Engineer: The target is a PH domain-containing protein from Streptomyces.

Target sequence: MVEPEYDAGGVRIRRMLRSLTRAGHVQVRDGQLVLKTSYGSEIDSAPVDEVRISGYGMQDSALATISGTRYVLRFGLGHRAGLLNAVRTARAKAAAERGVLGG

Starting minibinder: SKYLYYLNHFLSSFKEAKKGAKVGDKAAKAVFKMLKKVKKYVKSPKVLMKVMKVFMFYELAEDEEEEEESEEEKDEKVRAKVKKITLKIIKNQ

Analyst: All structures and binding outcomes here are computed, and would need experiments to confirm them.

Engineer: What would you expect from E59D and K81D together in the binder?

Analyst: Expect much weaker binding, so the starting design remains the reference, the best so far. Binder Glu59, in helix 3, lies against target Leu17, Tyr56 and Val72, hydrogen bonding to Tyr56 and, through its backbone, to Arg14. Binder Lys81, in helix 4, sits near the like charge of target Arg14 but also bonds to the Leu17 backbone. The variant has no reliable bound pose. The shorter aspartates may not reach these partners, though either substitution could be responsible.

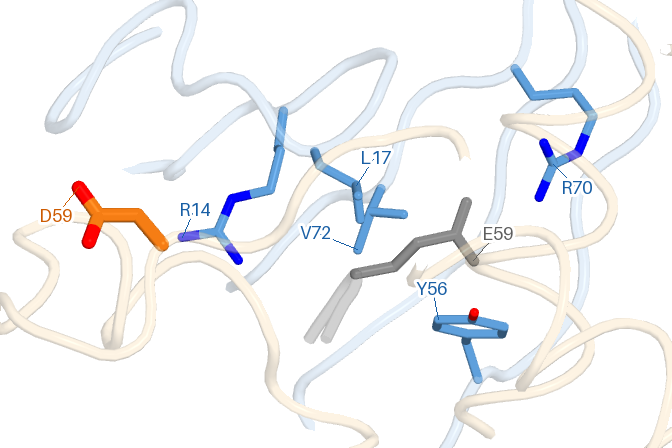
E59D overlaid on the earlier pose, with the old side chain gray, the new one orange, and target Arg14, Leu17, Tyr56, Arg70 and Val72 blue. In every panel, a dashed line is a polar contact in that particular model; the text follows the consensus of the predictions, so the two can differ.

Engineer: Is it true that A27G with E65R leaves binding unaffected?

Analyst: No, predicted binding drops sharply, and neither is kept. Binder Ala27, in helix 2, touches target Arg18, while the binder's loop residue Glu65 hydrogen bonds to target Ser19 and Arg22. No convincing complex emerges afterward. Glycine may loosen the helix, or the new arginine may be repelled by this arginine-rich surface.

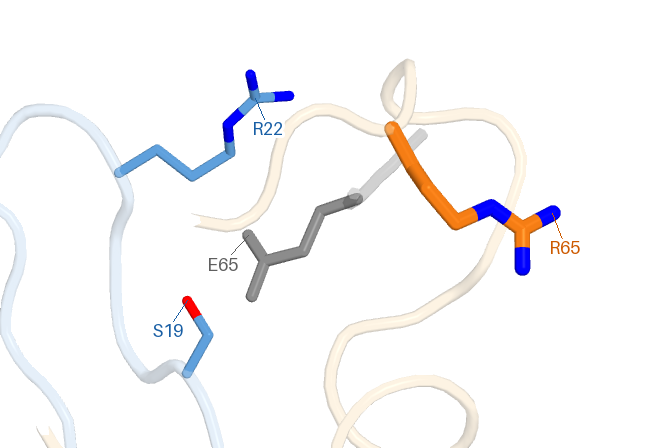
E65R overlaid on the earlier pose, beside target Ser19 and Arg22.

Engineer: After K74E, how well does the binder bind?

Analyst: Far less well, by prediction, so the reference stands. Binder Lys74, in helix 4, rests against target Arg18. Glutamate might seem a natural partner for arginine, yet the variant cannot be placed with confidence. The contacts don't explain this.

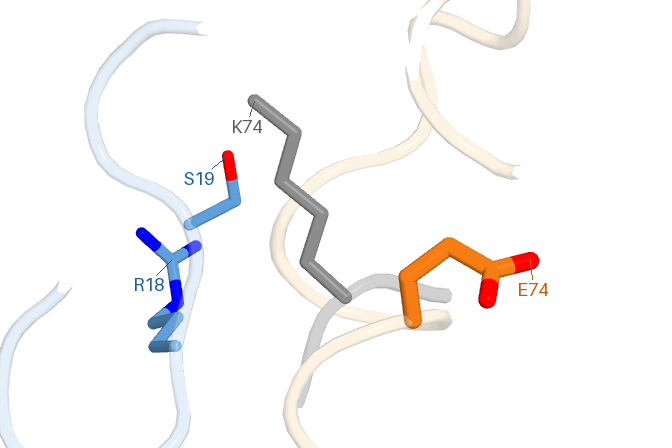
K74E overlaid on the earlier pose, beside target Arg18 and Ser19.

Engineer: Does F55I reduce the binder's hold on the target?

Analyst: Yes, the modelled hold is reduced, and binder Phe55 stays. Its ring reaches from helix 3 to target Leu17, whereas isoleucine finds no lasting contact. Binder Val31 also loses that leucine, and binder Glu71 loses its backbone hydrogen bond to target Arg18. Isoleucine is hydrophobic too, but may be the wrong shape to replace the ring.

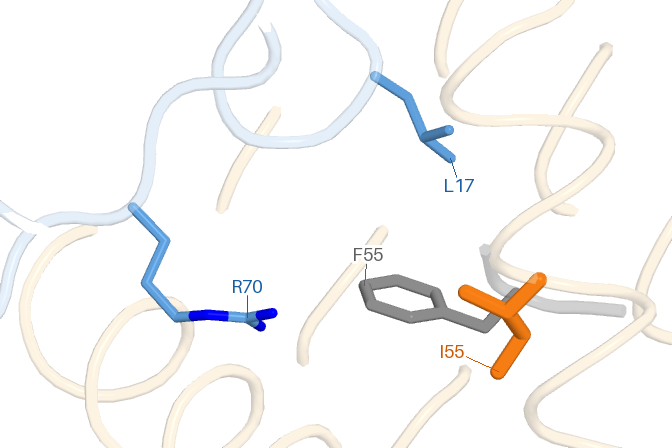
F55I with target Leu17 and Arg70.

Engineer: Is K19R with M56Q an upgrade or a downgrade?

Analyst: A predicted upgrade, and both enter the reference. In binder helix 1, Lys19 has no steady partner, but Arg19 hydrogen bonds to the backbone of target Gly68. Binder Gln56 lies against target Tyr56 just as methionine does, and binder Glu65 gains a salt bridge to target Arg14. Arginine's reach may help, but the credit can't be divided between the substitutions.

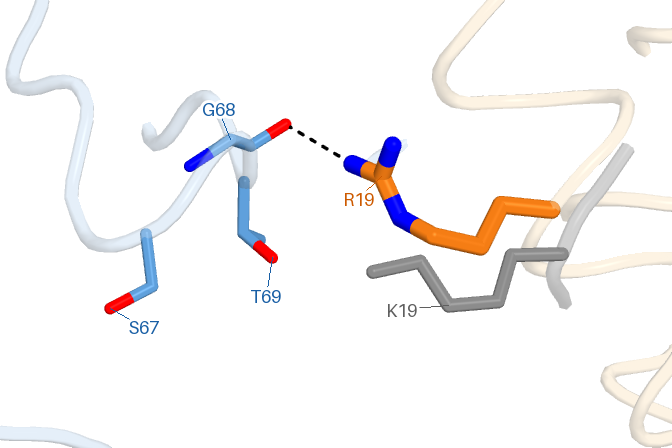
K19R with target Ser67, Gly68 and Thr69.

Engineer: How do you rate V78Y?

Analyst: Very harmful to computed binding, so it is dropped. Binder Val78, in helix 4, nestles against target Leu17 and Arg18. With tyrosine there is no dependable pose, perhaps because a large ring cannot fit the space valine occupies.

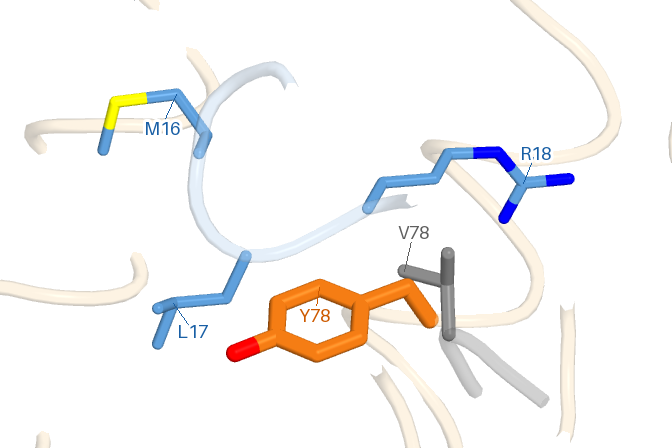
V78Y with target Met16, Leu17 and Arg18.

Engineer: What would you expect from a trial of R19M with I85F?

Analyst: Expect far weaker binding, leaving the reference unchanged. Methionine cannot make the side-chain hydrogen bond that binder Arg19 offers target Gly68. Binder Ile85, in helix 4, only grazes target Leu17, and phenylalanine adds bulk there. The variant's placement is uncertain, and either change could be the cause.

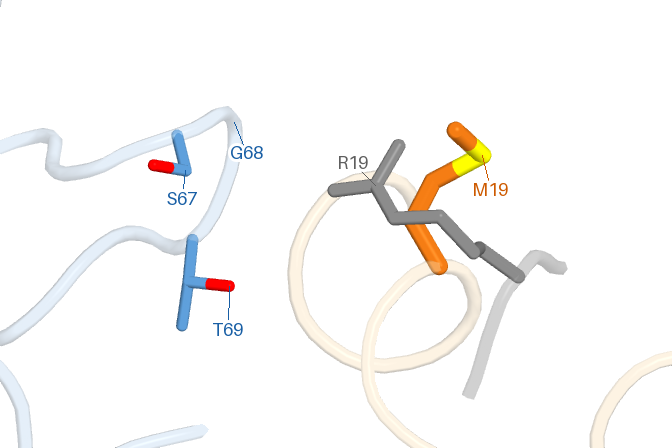
R19M overlaid on the earlier pose, beside target Ser67, Gly68 and Thr69.

Engineer: Would Y5K with E71D leave binding unaffected?

Analyst: No, predicted binding falls steeply, and both are discarded. Binder Tyr5 brushes target Tyr56, while binder Glu71 holds target Arg18 by a salt bridge and a backbone hydrogen bond. No clear pose remains. Aspartate's shorter reach or lysine's positive charge might be responsible, but this trial doesn't separate them.

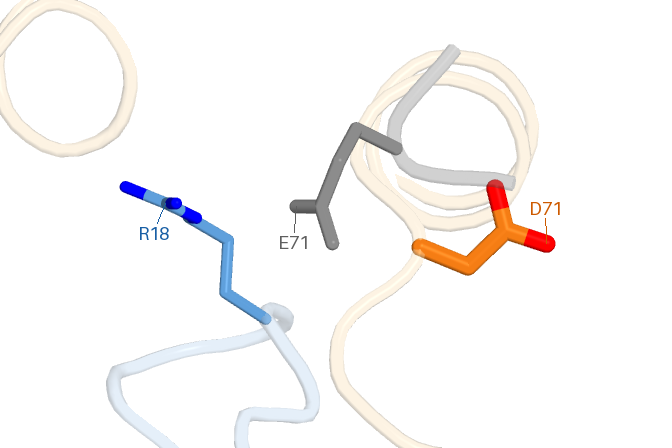
E71D with target Arg18.

Engineer: How well does the binder bind after D63Y?

Analyst: Less well in the prediction, so binder Asp63 stays. This loop residue forms a salt bridge with target Arg14, which tyrosine replaces with a hydrogen bond and packing. Binder Glu65 also loses its bridge to that arginine, although it and binder Glu71 gain bridges to target Arg22. The new contacts apparently don't make up for those lost.

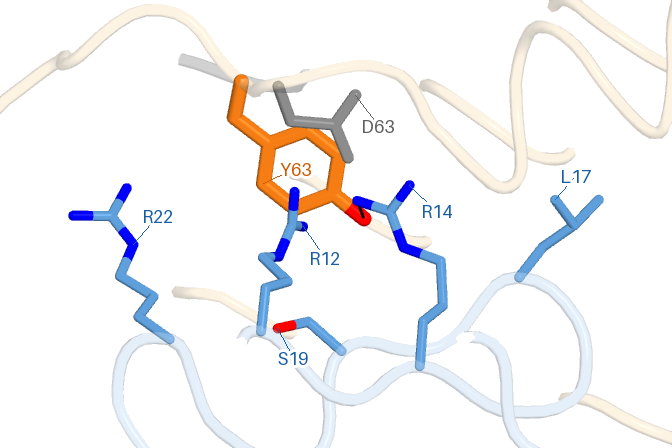
D63Y with target Arg12, Arg14, Leu17, Ser19 and Arg22.

Engineer: Does S13Y loosen the hold?

Analyst: No, the modelled hold becomes firmer, and Tyr13 joins the reference. Binder Ser13, in helix 1, hydrogen bonds to target Arg70, whereas tyrosine lies against both Arg70 and Met16. Binder Leu60 also gains contact with target Met58, while binder His9 loses its contacts with target Tyr56 and Arg70. The surface buried by the ring plausibly outweighs the lost hydrogen bonds.

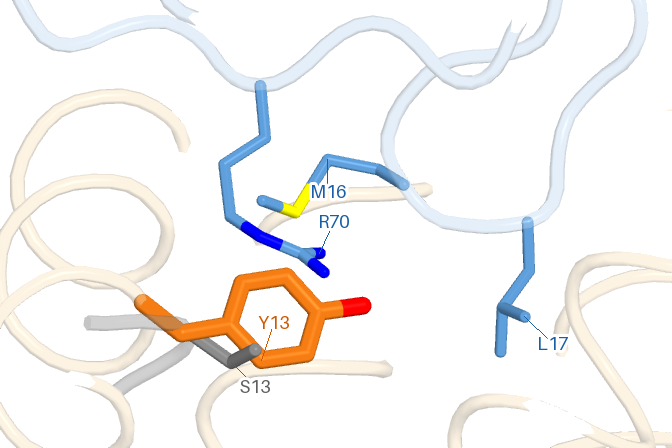
S13Y with target Met16, Leu17 and Arg70.

Engineer: On this reference, is F55I an upgrade or a downgrade?

Analyst: A large predicted downgrade, so it is rejected again. Binder Phe55 has no steady target contact in this reference, yet isoleucine leaves no trustworthy pose. Direct contacts don't account for that. The ring may support the binder's own fold.

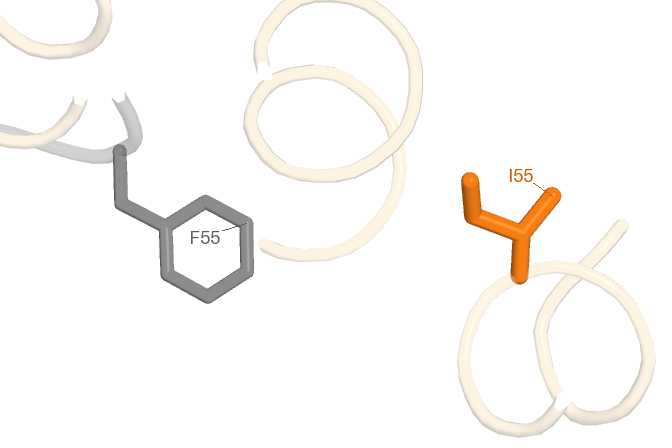
F55I overlaid on the earlier pose, with no target residue near enough to draw.

Engineer: Rate E16D as a change to the binder.

Analyst: Very harmful to predicted binding, so binder Glu16 stays. From helix 1 it forms a salt bridge with target Arg15, lies against Met16, Thr69 and Arg70, and hydrogen bonds to the Arg70 backbone. Aspartate keeps the charge but gives no reliable complex, suggesting that these contacts need glutamate's extra carbon of reach.

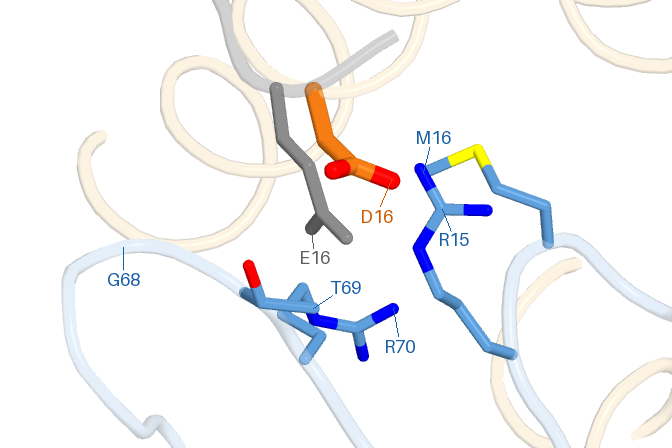
E16D overlaid on the earlier pose, beside target Arg15, Met16, Thr69 and Arg70.

Engineer: What would you expect from S12E?

Analyst: Expect roughly unchanged binding, so the reference keeps Ser12. The serine has no steady partner here, while glutamate forms a salt bridge with target Arg52. A bridge outside the main site may gain little over leaving both charges in water.

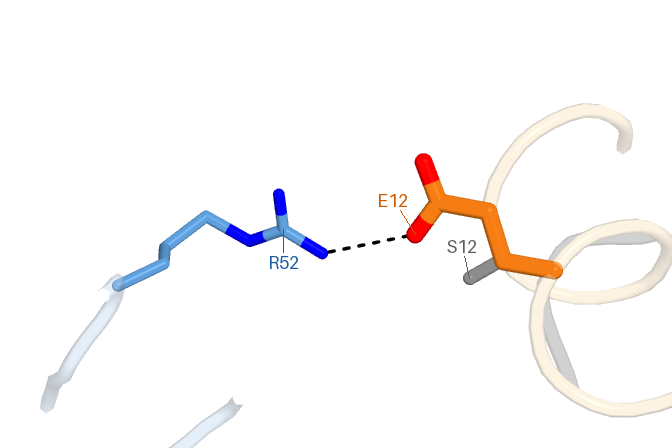
S12E with target Arg52.

Engineer: Is it true that E62A leaves binding unaffected?

Analyst: Yes, computed binding is essentially unaffected, and the reference stays. The binder's loop residue Glu62 pairs with target Arg74, which alanine hardly reaches. The salt bridge from binder Asp63 to target Arg14 disappears too. Both bridges seem dispensable in this setting, so the D63Y result may reflect more than a lost charge.

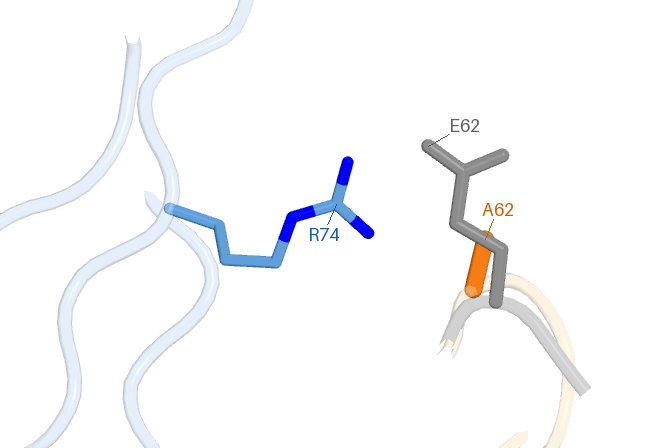
E62A with target Arg74.

Engineer: After Y13G, how well does it bind?

Analyst: Much less well, by prediction, and binder Tyr13 is retained. Glycine removes the ring that covers target Met16 and Arg70, and no convincing pose remains. It may also destabilize helix 1, so lost packing need not be the whole cost.

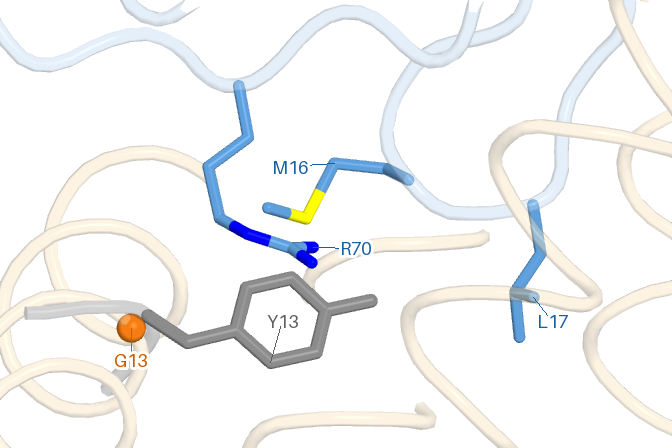
Y13G overlaid on the earlier pose, beside target Met16, Leu17 and Arg70.

Engineer: Does E16Q with K88N reduce the hold?

Analyst: Yes, the modelled hold is greatly reduced, and neither is kept. Glutamine matches the length of binder Glu16 but lacks the charge for a salt bridge to target Arg15, and the variant has no settled pose. Binder Lys88 has no steady target contact, which makes E16Q the likelier cause, though it isn't isolated.

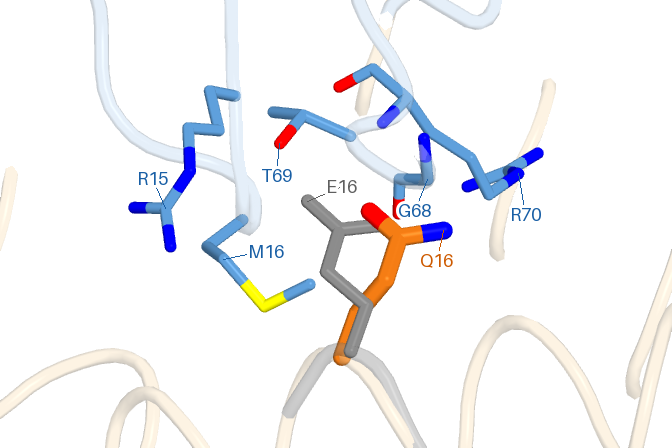
E16Q overlaid on the earlier pose, beside target Arg15, Met16, Thr69 and Arg70.

Engineer: Is I85E an upgrade or a downgrade?

Analyst: A predicted upgrade, and it becomes the reference. Binder Ile85 by now rests on target Leu17, while glutamate makes no lasting contact. Elsewhere, binder Phe55 regains target Leu17, binder His9 regains target Tyr56, and the backbone of binder Tyr58 bonds to target Arg14. Target Arg18 loses its bonds to binder Glu71, but also its closeness to the positive binder Lys74. The benefit seems indirect, perhaps from a resettled interface or extra negative charge near a positive surface.

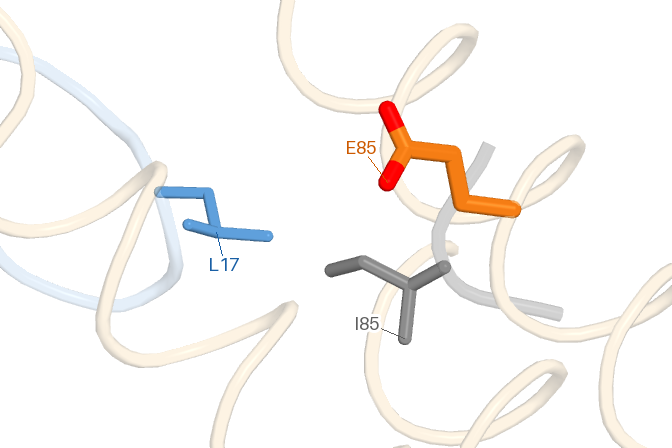
I85E with target Leu17.

Engineer: How do you rate Y13R with E59M?

Analyst: Very harmful to computed binding, so the reference holds. Arginine replaces the binder's Tyr13 ring with a positive charge beside target Arg70. Methionine removes binder Glu59's salt bridge to that same arginine and its hydrogen bond to target Tyr56. No reliable pose survives. Both could upset the charge balance there, but their shares are unknown.

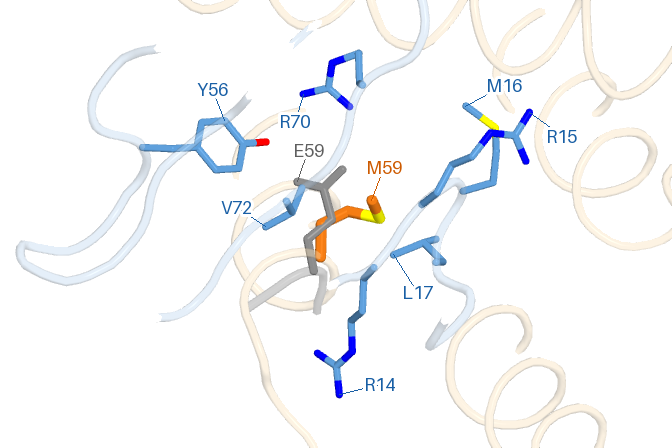
E59M overlaid on the earlier pose, beside target Arg14, Tyr56, Arg70 and Val72.

Engineer: Which design is best overall?

Analyst: The one carrying S13Y, K19R, M56Q and I85E. It has a confidently modelled interface and is predicted to bind far better than the start.

Final sequence: SKYLYYLNHFLSYFKEAKRGAKVGDKAAKAVFKMLKKVKKYVKSPKVLMKVMKVFQFYELAEDEEEEEESEEEKDEKVRAKVKKETLKIIKNQ

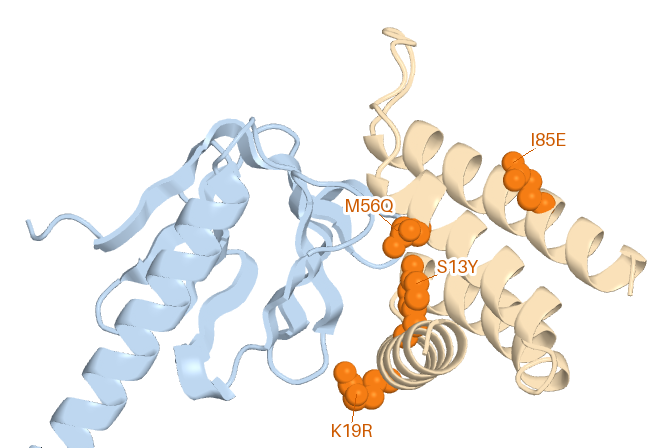
The whole final complex, with the target pale blue, the binder pale orange and the side chains that differ from the start as orange spheres.

Engineer: What does this target want from a binder?

Analyst: The predictions favor well-placed acidic side chains facing its arginines, plus close packing on target Met16, Leu17 and Tyr56. In binder helix 1, that means glutamate at 16, where length matters and charge probably does, and tyrosine at 13. Arginine at 19 and glutamine at 56 are supported as a pair. In helix 3, they favor phenylalanine at 55 and glutamate at 59, though the latter is only changed alongside other positions. The backbone of binder residues 58 to 61 adds hydrogen bonds to target Arg12, Arg14 and Arg74. In binder helix 4, they favor compact valine at 78 and glutamate at 85.

They argue against shortening binder Glu16, removing the rings at 13 or 55, putting tyrosine at 63 or 78, and reversing the charge at 74. Charge pairing alone is a poor guide, since adding a salt bridge at binder position 12 or removing one at 62 leaves predicted binding about the same.